# Binding a helical face of an Arcanobacterium DUF3263 protein

The surface covered by the binder was a largely helical face of a DUF3263 domain-containing protein from Arcanobacterium. Methionine, tyrosine, isoleucine and leucine side chains formed a hydrophobic patch there, bordered by arginines and lysines. The binder was a 66-residue minibinder with three helices.

Target sequence, possibly one domain of the protein: MESVEKDNPNQLTSIEEKVLTIEESWWKLAPTKDRAITQELGISPMKYYIILSRMLEDKRVWKAKPVLVDRLRRLRDAKADERQLRR

Starting binder: SEEEEEEAEYEGEMSAEEAAEEVKEYLRAAEEDPTERRIIYQGIMFFADNNPDEFEEIIEEIFESQ

Structure prediction before any mutation:
Amino acid sequence: MESVEKDNPNQLTSIEEKVLTIEESWWKLAPTKDRAITQELGISPMKYYIILSRMLEDKRVWKAKPVLVDRLRRLRDAKADERQLRR
Amino acid sequence: SEEEEEEAEYEGEMSAEEAAEEVKEYLRAAEEDPTERRIIYQGIMFFADNNPDEFEEIIEEIFESQ
């Protein structure tokens, strides 16, 4: 009985949900993204981005926000390609 | 001076040094986990994309402290 309501397969922690909200709309929360991060989570931006990086590899997170995760992965990959351009 | 610059306590000198130390600790804990090390590097690159000036300071701390 309890397993259906407690076993949400896309169950995200409060921190993970806030990370996704910040990525989608941080400008609605604070004047800068760093400010939104510290305001909502109280962690360093470095720790935040490592958490985000881990979240981009997590299938539960992708299932919750597939369009956002795909966009963030594409941006990550595009910036990595720019860094490796040899012109 | 910068009394009202909404100084995030860690973003000053403490933030760069603290971030560098945190990265080293993550990499040390993931010494035998290449997937986790890759996640950490990707997080650093996310940080750099959003905070390029602070990234340079953190990288300098990491290189200087080896």

All structures and outcomes were computed rather than measured, with each effect judged by comparing the scores of predicted interfaces.

Binder helix 2 supplied most of the starting interface. Its I39, F46 and F47 lay along the target stretch from P45 to L56, while its E36 and D49 formed salt bridges with target R54 and R83, respectively. From binder helix 1, V23 touched target M46 and Y26 touched target I50.

Each round made one or more replacements in the binder and was compared with the current lead, the best design up to that point.

## Helix 2 and the hydrophobic patch

Round 1 tried G43→T, which was far inferior by the score. The glycine had sat in faint contact with target Y49, I50 and S53, and with threonine the binder could no longer be placed reliably. A branched side chain probably did not fit where the helices approached so closely.

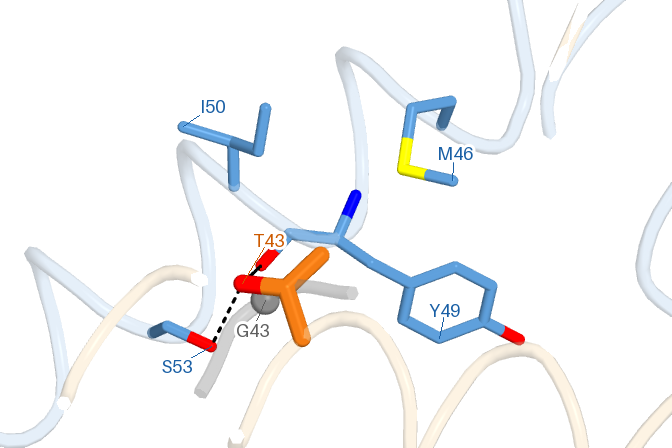
G43→T beside target M46, Y49, I50 and S53, with the old side chain gray, the new one orange and target residues blue. Each close-up shows one of several predicted models, with close polar atoms joined by dashes; the text follows the consensus of the predictions, so the two can differ.

In round 2, I44→P also proved far inferior. The isoleucine had only grazed target M46, yet the proline variant had no dependable predicted placement. Proline cannot donate a backbone hydrogen bond, so damage to helix 2 was a likelier cause than the lost contact.

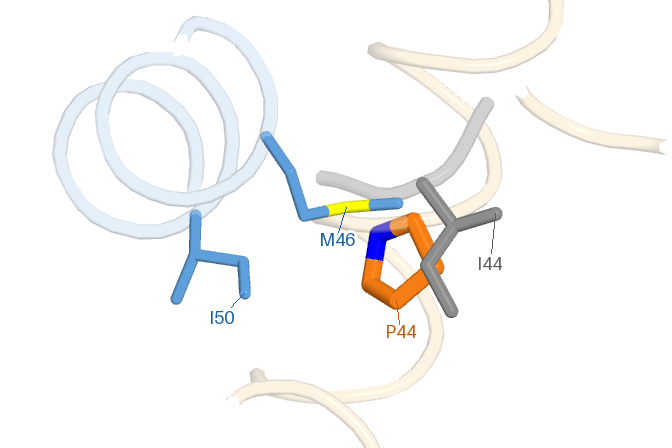
I44→P with target M46 and I50.

Round 3 combined E6→L/E36→D/F47→Q, and the score placed it far below the current lead. Binder position 6 had no stable target contact, and D36 preserved the salt bridge to target R54. Binder F47 had rested against target P45, M46 and Y49; glutamine lost P45, though it hydrogen-bonded to the target M46 backbone. A polar group on this hydrophobic patch was a plausible cause, but its effect was not isolated.

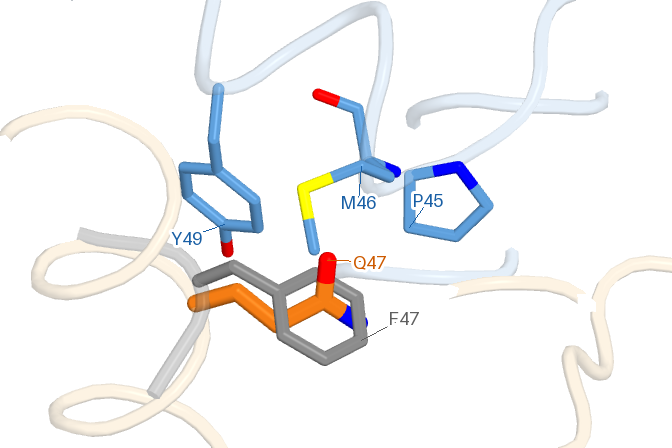
F47→Q with target P45, M46 and Y49.

E6→Q, in round 4, left the score essentially unchanged. Neither side chain at this loop position engaged the target, and the starting design remained the current lead.

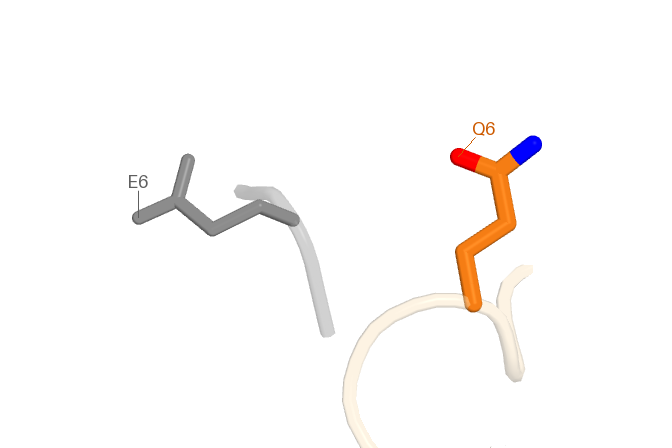
E6→Q, with the old binder laid onto the new pose and no target residue near enough to draw.

Round 5 introduced F47→P and was inferior by the score. Proline kept none of the ring's contacts, and the binder shifted. Its D49 left target K79 and R83, and its N50 lost a hydrogen bond to target Y49. New contacts, including a salt bridge from binder E56 to target R86, apparently did not compensate.

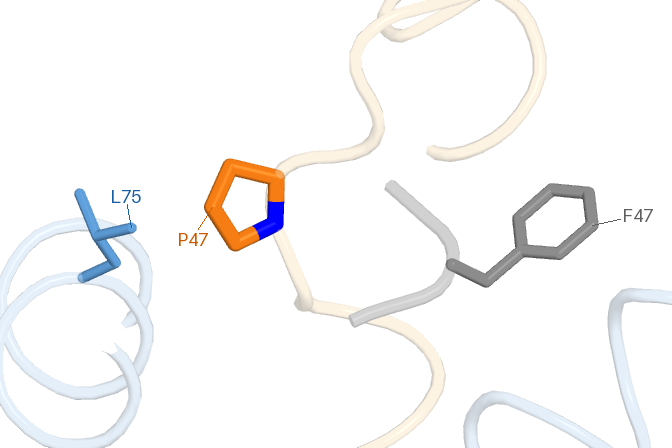
F47→P with target L75, the old binder laid onto the new pose.

## Helix 2 and the charged border

With D49→E in round 6, the score stayed about level. Glutamate still lay against target K79 but lacked the salt bridge to target R83, suggesting that this ion pair contributed little.

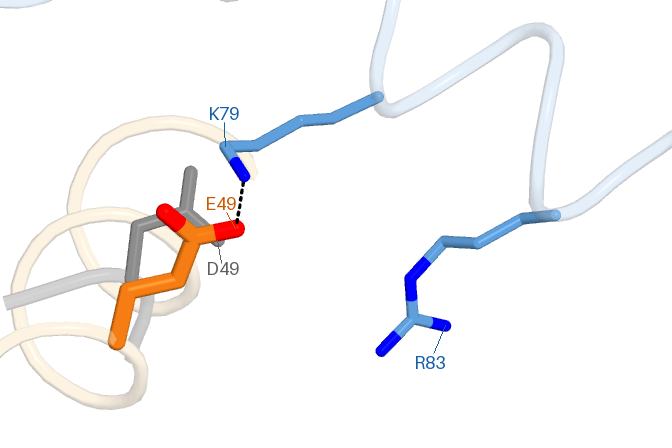
D49→E with target K79 and R83.

Round 7, I39→L/M45→A/F46→M, was comparable to the current lead. Binder L39 kept the backbone hydrogen bond to target S53, while its packing moved from target S53 and R54 to R54 and E57. Alanine at binder position 45 scarcely reached target R83. Methionine at binder position 46 retained target Y49, L52, S53 and L56 but lost R76. Each replacement may have been harmless, or gains and losses may have cancelled.

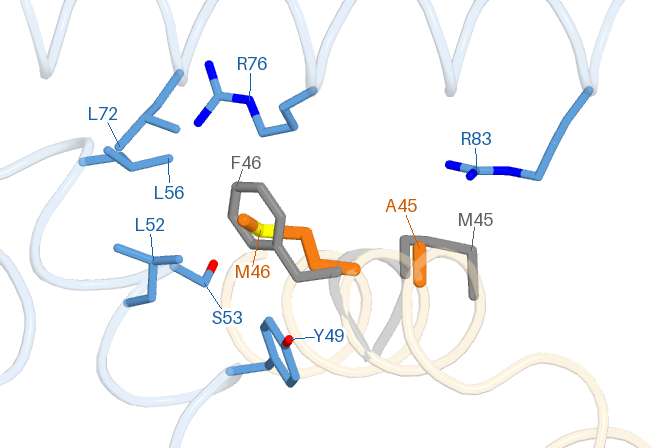
F46→M and M45→A with target Y49, L52, S53, L56, L72, R76 and R83.

F46→Y made no clear difference to the score in round 8. Tyrosine kept the ring's packing partners except target S53, and binder E22 picked up contact with target M46. The site seemed to accept several large side chains.

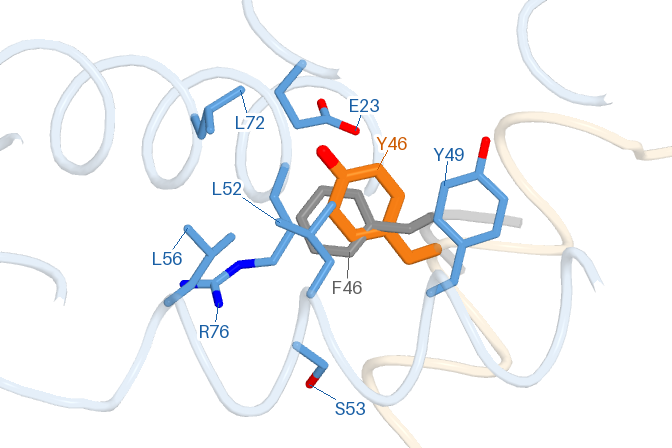
F46→Y with target E23, Y49, L52, S53, L56, L72 and R76.

Round 9 tested F47→I, an inferior design by the score. Isoleucine touched target M46 and Y49 but missed P45. Elsewhere, binder I44 settled against target M46, and binder N50 lost its hydrogen bond to target Y49. Every replacement of binder F47 had given up target P45, suggesting that the ring's reach mattered as well as its hydrophobicity.

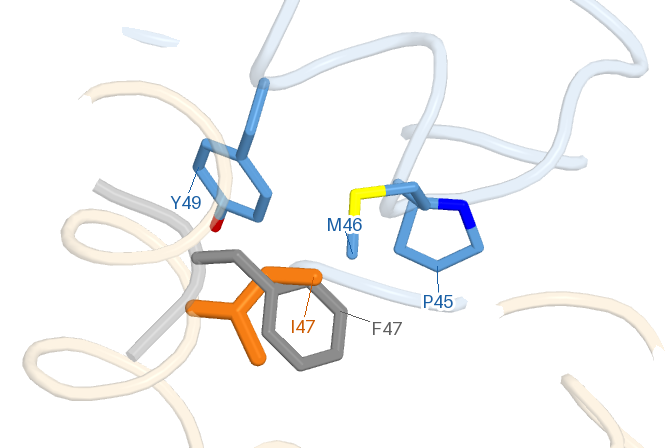
F47→I with target P45, M46 and Y49.

The score also judged I39→M inferior, in round 10. Methionine kept the backbone hydrogen bond but traded packing against target S53 for E57. Isoleucine may have fitted better beside the serine, although leucine had made the same trade in round 7 with no net penalty, so the contacts did not fully explain the result. No replacement had yet been carried forward.

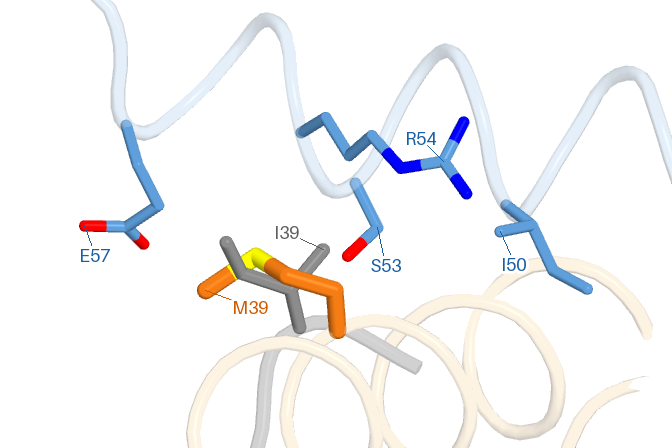
I39→M with target I50, S53, R54 and E57.

## Around target M46

Round 11 made V23→L, which was far superior by the score and became the current lead. Both side chains contacted target M46, but the longer leucine may have filled the space beside it more snugly. Binder Y26 now reached that methionine too, and binder R38 formed a salt bridge with target E57. The gain came despite binder I40 leaving target I50 and binder N50 losing its hydrogen bond to target Y49.

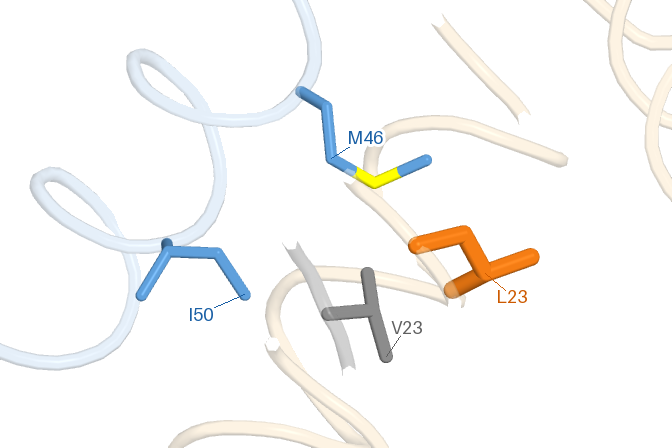
V23→L with target M46 and I50.

In round 12, E13→Q/M14→Q/E22→Q scored on a par with the new lead and was not kept. Binder position 13 made no lasting target contact, and position 14 loosened its contact with target S44. Binder Q22, like the glutamate, hydrogen-bonded to target S44 and lay against target M46, so the charge appeared dispensable.

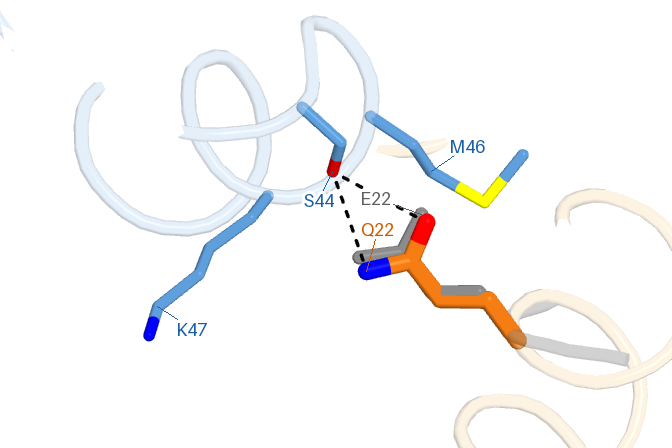
E22→Q with target S44, M46 and K47.

I44→A/M45→A/I62→L, in round 13, came out far inferior. Binder position 44 lost a light touch on target I50, position 45 withdrew from target R83, and position 62 stayed off the interface. Binder Y26 also moved from target M46 to K47. Since M45→A had been tolerated within round 7, altered packing inside the binder at 44 or 62 was a possible cause, but no single replacement could be blamed.

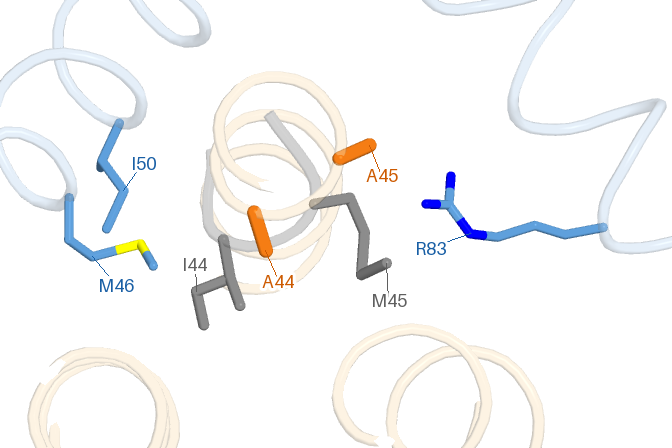
I44→A and M45→A with target M46, I50 and R83.

## The binder loop and the surface near target Y49 and R76

Round 14 brought Y10→S/M14→Q/F46→M, superior by the score, and all three joined L23 in the current lead. Binder position 10 had no stable target contact before or after, and Q14 only brushed target S44, where methionine had packed. The new binder M46 held target Y49, L52, S53 and R76 but lost L56. These contacts did not explain the gain, and the latter two replacements had each appeared in a neutral combination, so the credit belonged to the set.

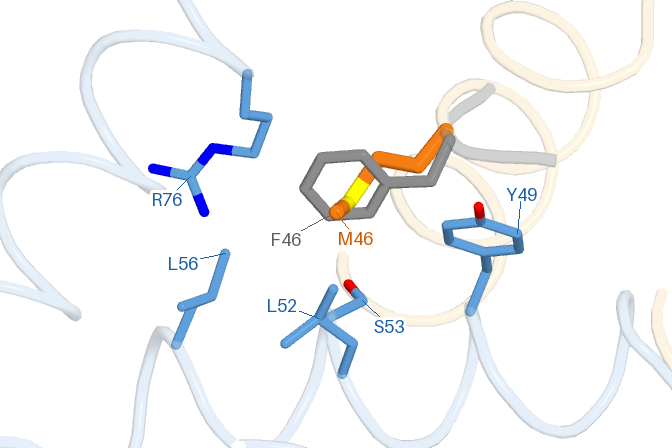
F46→M with target Y49, L52, S53, L56 and R76.

The score was about the same after Q42→D in round 15, and glutamine was retained. The shorter aspartate gave up the hydrogen bond to target R76 and only skimmed that residue and target S53. Either the bond mattered little or the added negative charge near the arginine offset its loss.

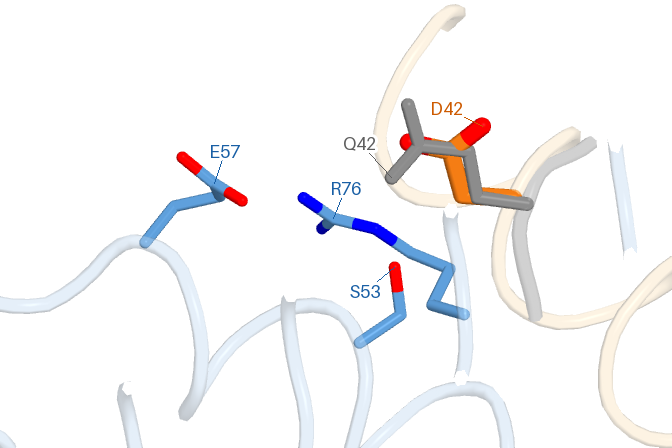
Q42→D with target S53, E57 and R76.

Round 16 tried E11→L/A16→L/N50→H, which was neither superior nor inferior and was not adopted. Neither leucine engaged the target, just as the residues they replaced had not. Histidine leaned on target Y49 as asparagine had.

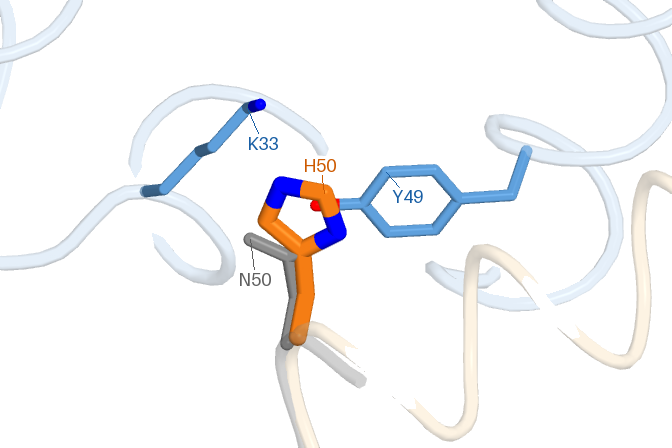
N50→H with target K33 and Y49.

## The interface as a whole

The best design came from round 14. It carried Y10→S/M14→Q/V23→L/F46→M, was far superior to the start by the score, and had a confidently predicted interface.

Final binder: SEEEEEEAESEGEQSAEEAAEELKEYLRAAEEDPTERRIIYQGIMMFADNNPDEFEEIIEEIFESQ

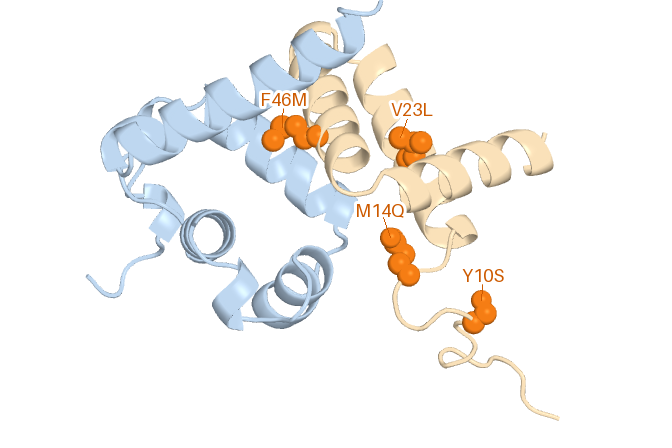
The final complex, with the target pale blue, the binder pale orange and side chains that differ from the start as orange spheres.

The predictions favored hydrophobic cover around target M46, supplied by binder L23, Y26 and F47. Leucine at 23 was the only improvement traced to a single replacement, and phenylalanine at 47, which also reached target P45 and Y49, fared best there. Binder position 46 accepted large, mostly nonpolar side chains, with methionine in the best design. Beside target S53, the predictions favored keeping binder I39 and the very small G43.

At the border, binder E36 and D49 paired with target R54 and R83, while binder positions 22, 42, 49 and 50 tolerated the polar alternatives tried. The replacements to avoid, by these predictions, were proline within helix 2, added bulk at 43, methionine at 39 and loss of the ring at 47, along with trimming 44 and 45 while altering 62.